The target is a DUF1643 domain-containing protein from the Terrabacteria group.

Target sequence: MLCETLPRLEADEYPGGLWYYEPHTYQPYRYVLGRVGRRPLVCIGINPSTAQPGALDPTLKSVERLANANGFDSWIMFNVYPQRATNPNDMDKTPDRALCDENLRWLQAVLAQTEPTMWAAWGTLIEKRDYLPGLMREMVALTREKNIPWVTFGPRSKKGHPHHPLYLRKDSTPEPFDVEKYLNTCFE

Starting minibinder sequence: MTEREILLINAYYALYRKARSEEEKRAITRLKEILEANKKASEETIVVAFALLEAAIEAERRR

All structures and binding outcomes here are computed predictions, not measurements.

Q: Binder Ile6, in the first helix, rests against target Tyr26. True or false: Ile6→Phe is predicted to bind less tightly than the starting design.

A: True, far less tightly. The mutant cannot be placed reliably on the target. Both side chains are hydrophobic, so the ring's size or shape is the likely problem.

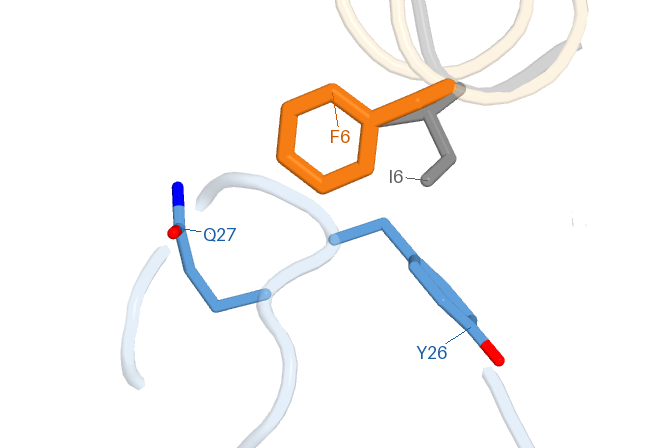
Ile6→Phe overlaid on the starting pose near target Tyr26 and Gln27, with the old side chain gray, the new one orange and target residues blue. Dashes in these pictures mark polar contacts in a single prediction; the text counts only contacts that most of the models share.

Q: In the binder's first helix, Tyr12 touches target Pro15, and Arg17 meets target Asp12, Tyr14 and His24. Binder Tyr13 contacts target Tyr14, Pro15, Tyr21, Gln52 and Pro53, hydrogen bonding to Gln52 and the Pro53 backbone. Before I order Tyr12→Phe/Tyr13→Asn/Arg17→Lys, does it hurt predicted binding?

A: Yes, predicted binding suffers. Phe12 keeps its contact, but Asn13 reaches only target Tyr14, and Lys17 merely grazes the target. Either loss could contribute.

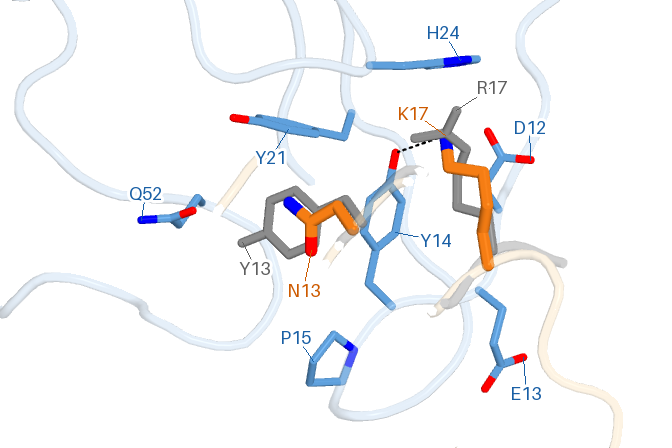
Tyr13→Asn and Arg17→Lys near target Asp12, Tyr14, Pro15, Tyr21, His24 and Gln52.

Q: Binder Tyr16, also in the first helix, lies against target Glu13, Tyr14 and Pro15. Good or bad for predicted binding: Tyr16→Met?

A: Very bad, with no dependable pose. Flexible methionine probably cannot replace the flat face that tyrosine offers this target loop.

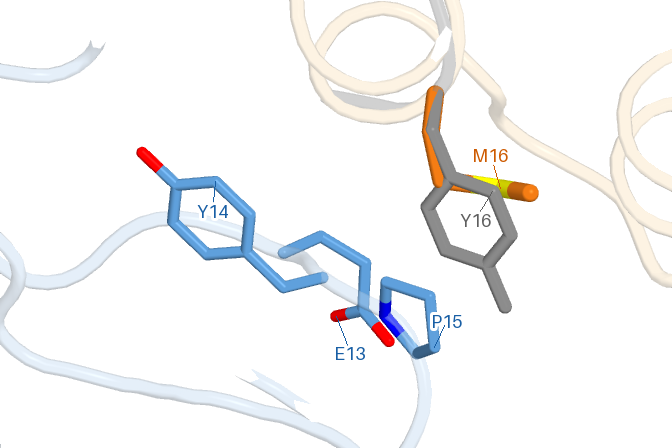
Tyr16→Met overlaid on the earlier pose beside target Glu13, Tyr14 and Pro15.

Q: The binder's N-terminal Met1 joins Ile6 against target Tyr26. Does Met1→Glu/Ile6→Val gain or lose predicted affinity relative to the starting design, still the current lead?

A: It loses a great deal in the model. Val6 still touches target Tyr26, but Glu1 makes no lasting contact. A charged residue and a shorter one together probably give that ring less hydrophobic cover.

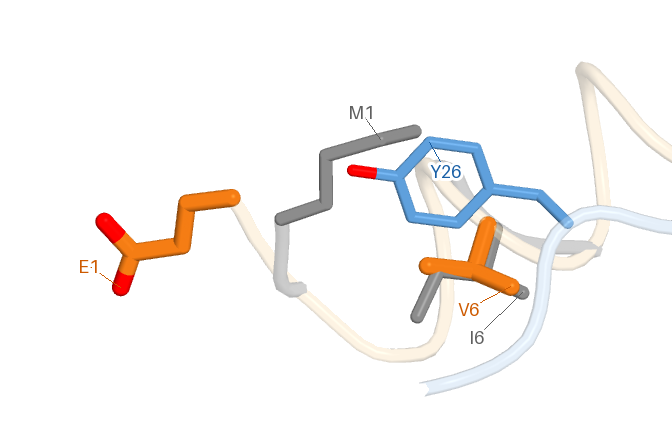
Met1→Glu and Ile6→Val with target Tyr26.

Q: Binder Asn10, in the first helix, touches target Thr25 and Tyr26 and hydrogen bonds to the latter's backbone. Binder Ile6 also meets Tyr26, while binder Tyr16 covers target Glu13 to Pro15. Is Ile6→Leu/Asn10→Lys/Tyr16→Leu a predicted improvement?

A: No, it is a long step backward, and no convincing complex forms. Three contact positions change at once, so the blame cannot be divided.

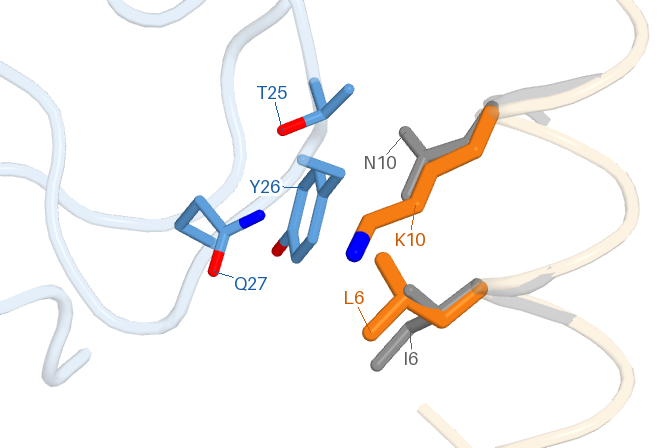
Ile6→Leu and Asn10→Lys overlaid on the earlier pose near target Thr25, Tyr26 and Gln27.

Q: Binder Arg17 sits against target Asp12, Tyr14 and His24. True or false: Arg17→Ile is expected to bind less tightly than the current lead.

A: True. Ile17 touches the same residues, but binder Tyr13 loses its hydrogen bond to target Gln52, and binder Glu22 now lies near the like-charged target Glu13. Removing a positive charge beside an acidic loop plausibly costs something even when packing survives.

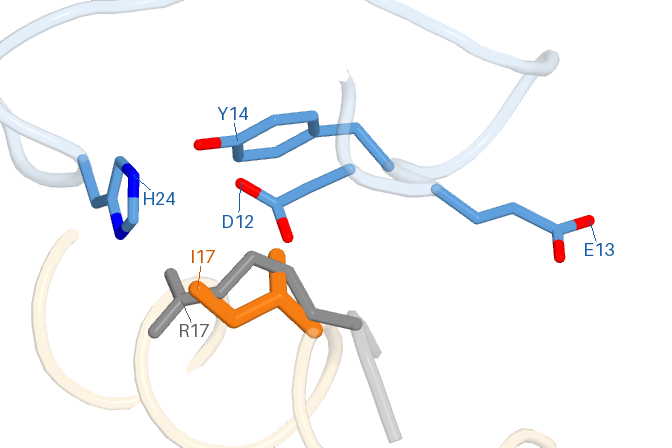
Arg17→Ile among target Asp12, Glu13, Tyr14 and His24.

Q: Lys25, in the binder's second helix, forms a salt bridge with target Glu13. Binder Asn10 meets target Thr25 and Tyr26, and binder Tyr12 meets target Pro15. Before I order Asn10→Gln/Tyr12→Phe/Lys25→Gln, is it predicted to harm binding?

A: Yes, severely, and its placement becomes uncertain. Neutral Gln25 cannot form a salt bridge, and the longer Gln10 may misplace its amide, but neither is tested alone.

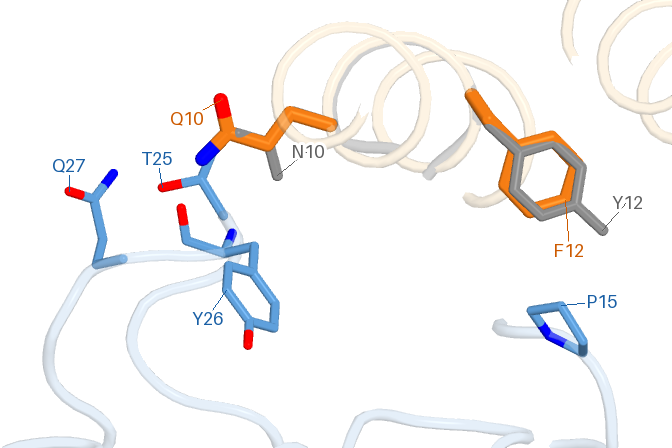
Asn10→Gln and Tyr12→Phe overlaid on the earlier pose near target Pro15, Thr25 and Tyr26.

Q: Ala19, in the loop after the binder's first helix, has no persistent target contact. Good or bad for predicted binding: Ala19→Ser?

A: Good, and this mutant becomes the current lead. Ser19 also stays clear of the target, while binder Lys25 keeps its salt bridge to target Glu13 but no longer packs against it. The contacts do not explain the gain, though serine might steady the loop.

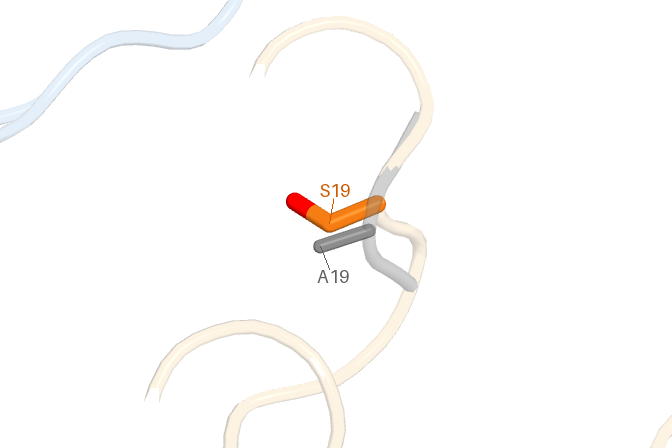
Ala19→Ser, with no target residue near enough to draw.

Q: Binder Tyr13 contacts target Tyr14, Pro15, Tyr21, Gln52 and Pro53, hydrogen bonding to the Pro53 backbone, and binder Lys25 pairs with target Glu13. Does Tyr13→His/Lys25→Arg gain or lose predicted affinity?

A: It gains in the model, and both substitutions join Ser19 in the current lead. His13 touches only target Tyr14, Arg25 lies against target Glu13, and binder Arg17 acquires a salt bridge to target Asp12. A better fit to the acidic loop may outweigh the lost ring contacts.

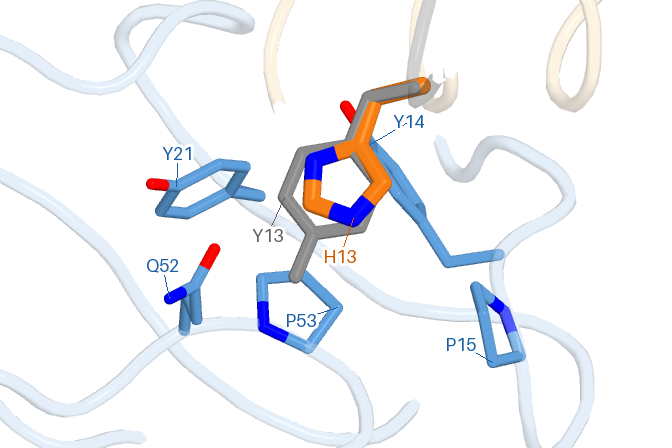
Tyr13→His near target Tyr14, Pro15, Tyr21, Gln52 and Pro53.

Q: Binder Tyr12 touches target Pro15, binder His13 touches target Tyr14, and Lys40, in a binder loop, has no regular contact. Is Tyr12→Val/His13→Phe/Lys40→Arg predicted to improve on the current lead?

A: Yes, and all three substitutions carry forward. Phe13 reaches target Tyr14, Pro15, Tyr21, Gln52 and Pro53, while Val12 only brushes Pro15 and Arg40 stays off the interface. Binder Arg17 adds a backbone-to-backbone hydrogen bond with target Glu13. A hydrophobic ring among tyrosines and prolines is a plausible explanation, though its effect is not isolated.

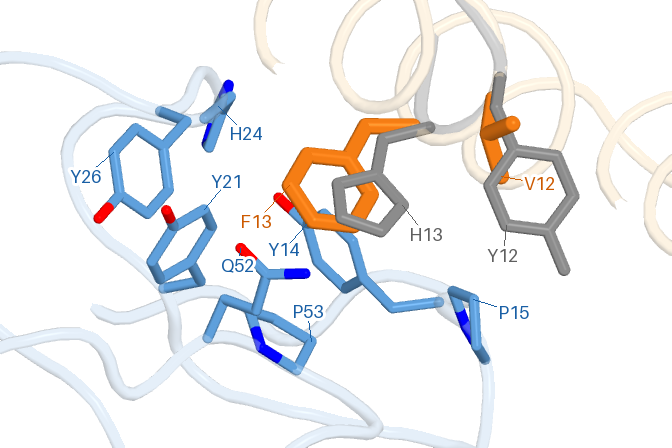
Tyr12→Val and His13→Phe near target Tyr14, Pro15, Tyr21, Gln52 and Pro53.

Q: Binder Phe13 occupies that tyrosine and proline patch, and binder Arg25 now both packs and forms a salt bridge with target Glu13. True or false: Phe13→His/Arg25→Lys weakens predicted binding.

A: True, and greatly. His13 loses target Tyr21 but keeps the other neighbors, and Lys25 retains both interactions. These modest contact changes do not account for so large a drop.

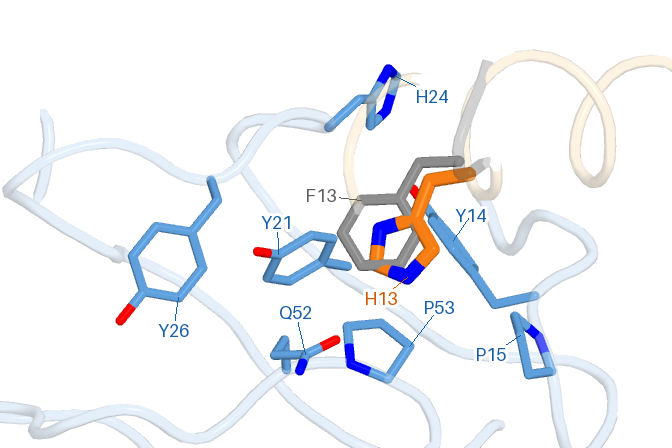
Phe13→His near target Tyr14, Pro15, Tyr21, Gln52 and Pro53.

Q: Binder Arg17 touches target Tyr14, forms a salt bridge with Asp12, and hydrogen bonds to His24 and the Glu13 backbone. Binder Phe13 sits on the neighboring patch. Before I order Phe13→Trp/Arg17→His, should I expect binding to suffer?

A: Yes, the predicted loss is large, with no credible pose. Tryptophan may crowd the patch, and histidine lacks arginine's reach and dependable charge.

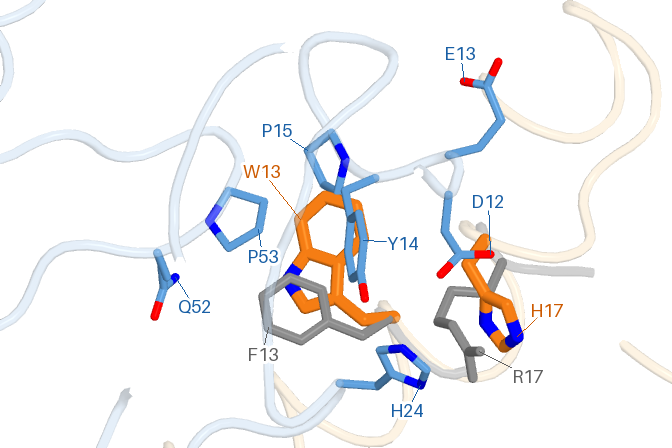
Phe13→Trp and Arg17→His overlaid on the earlier pose near target Asp12, Tyr14, Pro15, His24 and Pro53.

Q: Binder Arg25 leans on target Glu13 and pairs with its charge. Good or bad for predicted binding: Arg25→Asn?

A: Very bad, and the model finds no trustworthy arrangement. This lone substitution suggests that the position needs length, positive charge or both.

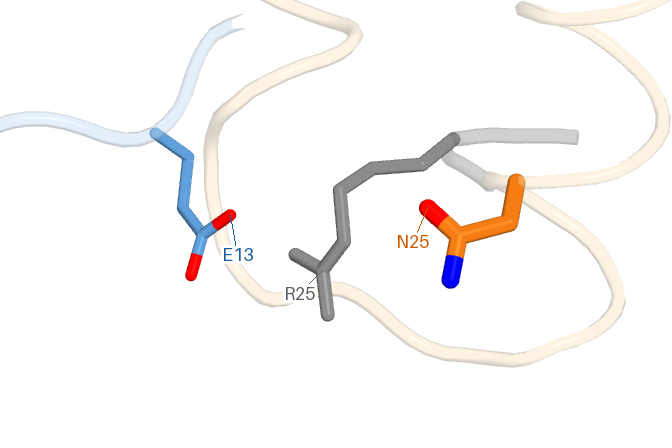
Arg25→Asn overlaid on the earlier pose beside target Glu13.

Q: Binder Tyr16 still lies along target Glu13, Tyr14 and Pro15. Does Tyr16→Arg gain or lose predicted affinity?

A: It loses heavily in the model, leaving the pose unresolved. Despite the acidic neighbor, a positive charge apparently cannot substitute for tyrosine's ring.

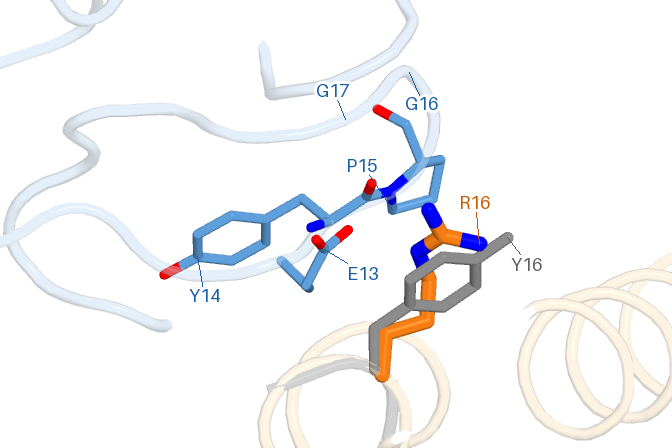
Tyr16→Arg overlaid on the earlier pose beside target Glu13 through Gly17.

Q: Ile9, in the binder's first helix, only skims target Tyr26 and Gln52. Is Ile9→Glu a predicted improvement?

A: No, it is a major setback. Glu9 hydrogen bonds to target Gln52, but binder Asn10 stops packing against target Tyr26. The new bond may not repay the cost of bringing a charged group to the interface and disturbing its neighbor.

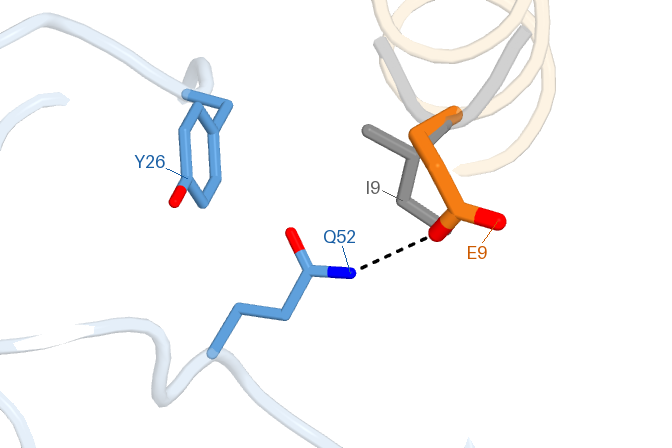
Ile9→Glu with target Tyr26 and Gln52.

Q: Binder Ile9 lightly touches target Tyr26 and Gln52, binder Tyr16 covers target Glu13 to Pro15, and binder Arg25 pairs with that Glu13. True or false: Ile9→Leu/Tyr16→Trp/Arg25→His is predicted to bind less tightly than the current lead.

A: True, by a wide margin, and it has no reliable pose. Losing Arg25 could be enough, so this says little about tryptophan at position 16.

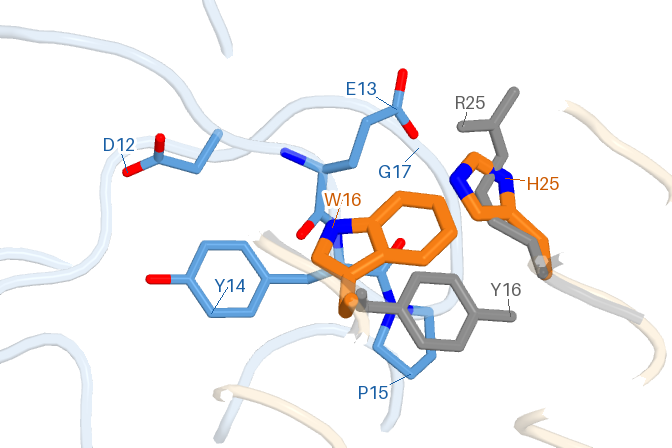
Tyr16→Trp and Arg25→His overlaid on the earlier pose near target Asp12 through Pro15.

Q: Binder Phe13 contacts target Tyr14, Pro15, Tyr21, Gln52 and Pro53, while Arg26, in the binder's second helix, has no stable contact. Before I order Phe13→His/Arg26→Glu, does it hurt predicted binding?

A: Yes, predicted binding declines. His13 loses target Pro15 and Tyr21, and Glu26 remains off the interface. Thinner packing is one candidate cause, and reversing a charge on a binder facing an acidic loop is another.

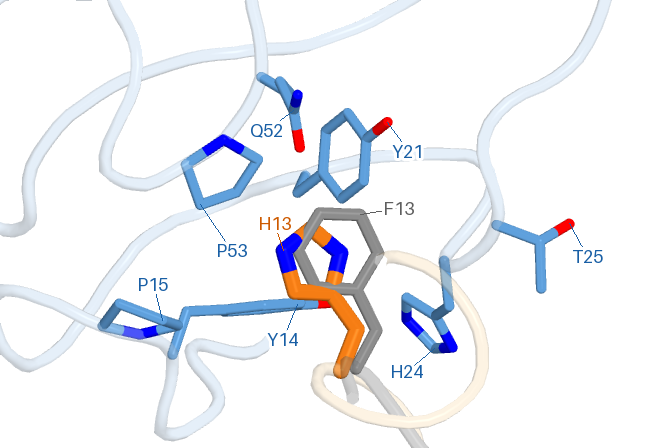
Phe13→His near target Tyr14, Pro15, Tyr21, Gln52 and Pro53.

Q: Binder Tyr16 rests on target Glu13, Tyr14 and Pro15. Good or bad for predicted binding: Tyr16→Val?

A: Very bad, with no settled placement on the target. Like methionine and arginine, valine lacks the broad ring that this position seems to need.

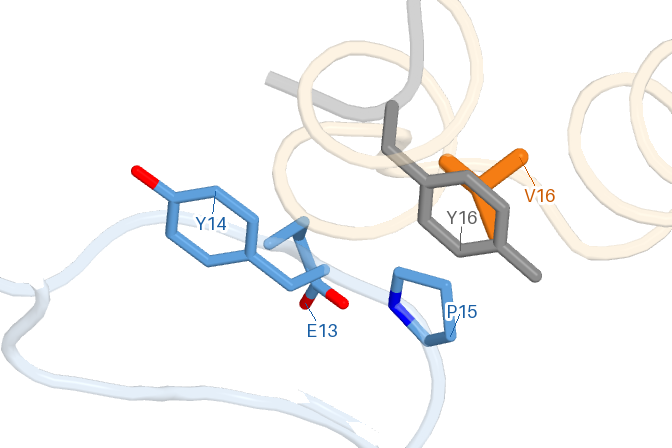
Tyr16→Val overlaid on the earlier pose beside target Glu13, Tyr14 and Pro15.

The best design overall carries Tyr12→Val/Tyr13→Phe/Ala19→Ser/Lys25→Arg/Lys40→Arg. It is predicted to bind far better than the start, with a confidently modelled interface.

Final sequence: MTEREILLINAVFALYRKSRSEEERRAITRLKEILEANKRASEETIVVAFALLEAAIEAERRR

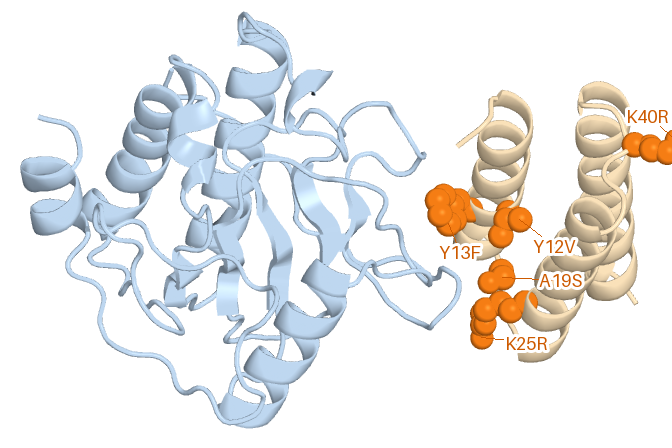
The whole final complex, with the target pale blue, the binder pale orange and side chains that differ from the start as orange spheres.

The predictions favor aromatic rings at binder positions 13 and 16. Tyr16 covers target Glu13 to Pro15, and every mutant replacing it fares far worse. Phe13 spans the target's tyrosine and proline patch and appears preferable to histidine, although position 13 never changes alone. Binder position 12 can do without a ring.

They also favor long, positive side chains facing the target's acidic loop, with binder Arg17 at target Asp12 and binder Arg25 at target Glu13. Around target Tyr26, they favor keeping the binder's hydrophobic Met1 and Ile6, along with Asn10 and its hydrogen bond to the target backbone. Binder Ser19 helps for reasons the contacts leave open.

The predictions argue against phenylalanine at binder position 6, glutamate at 9, nonaromatic residues at 16, and short, neutral side chains at 17 or 25.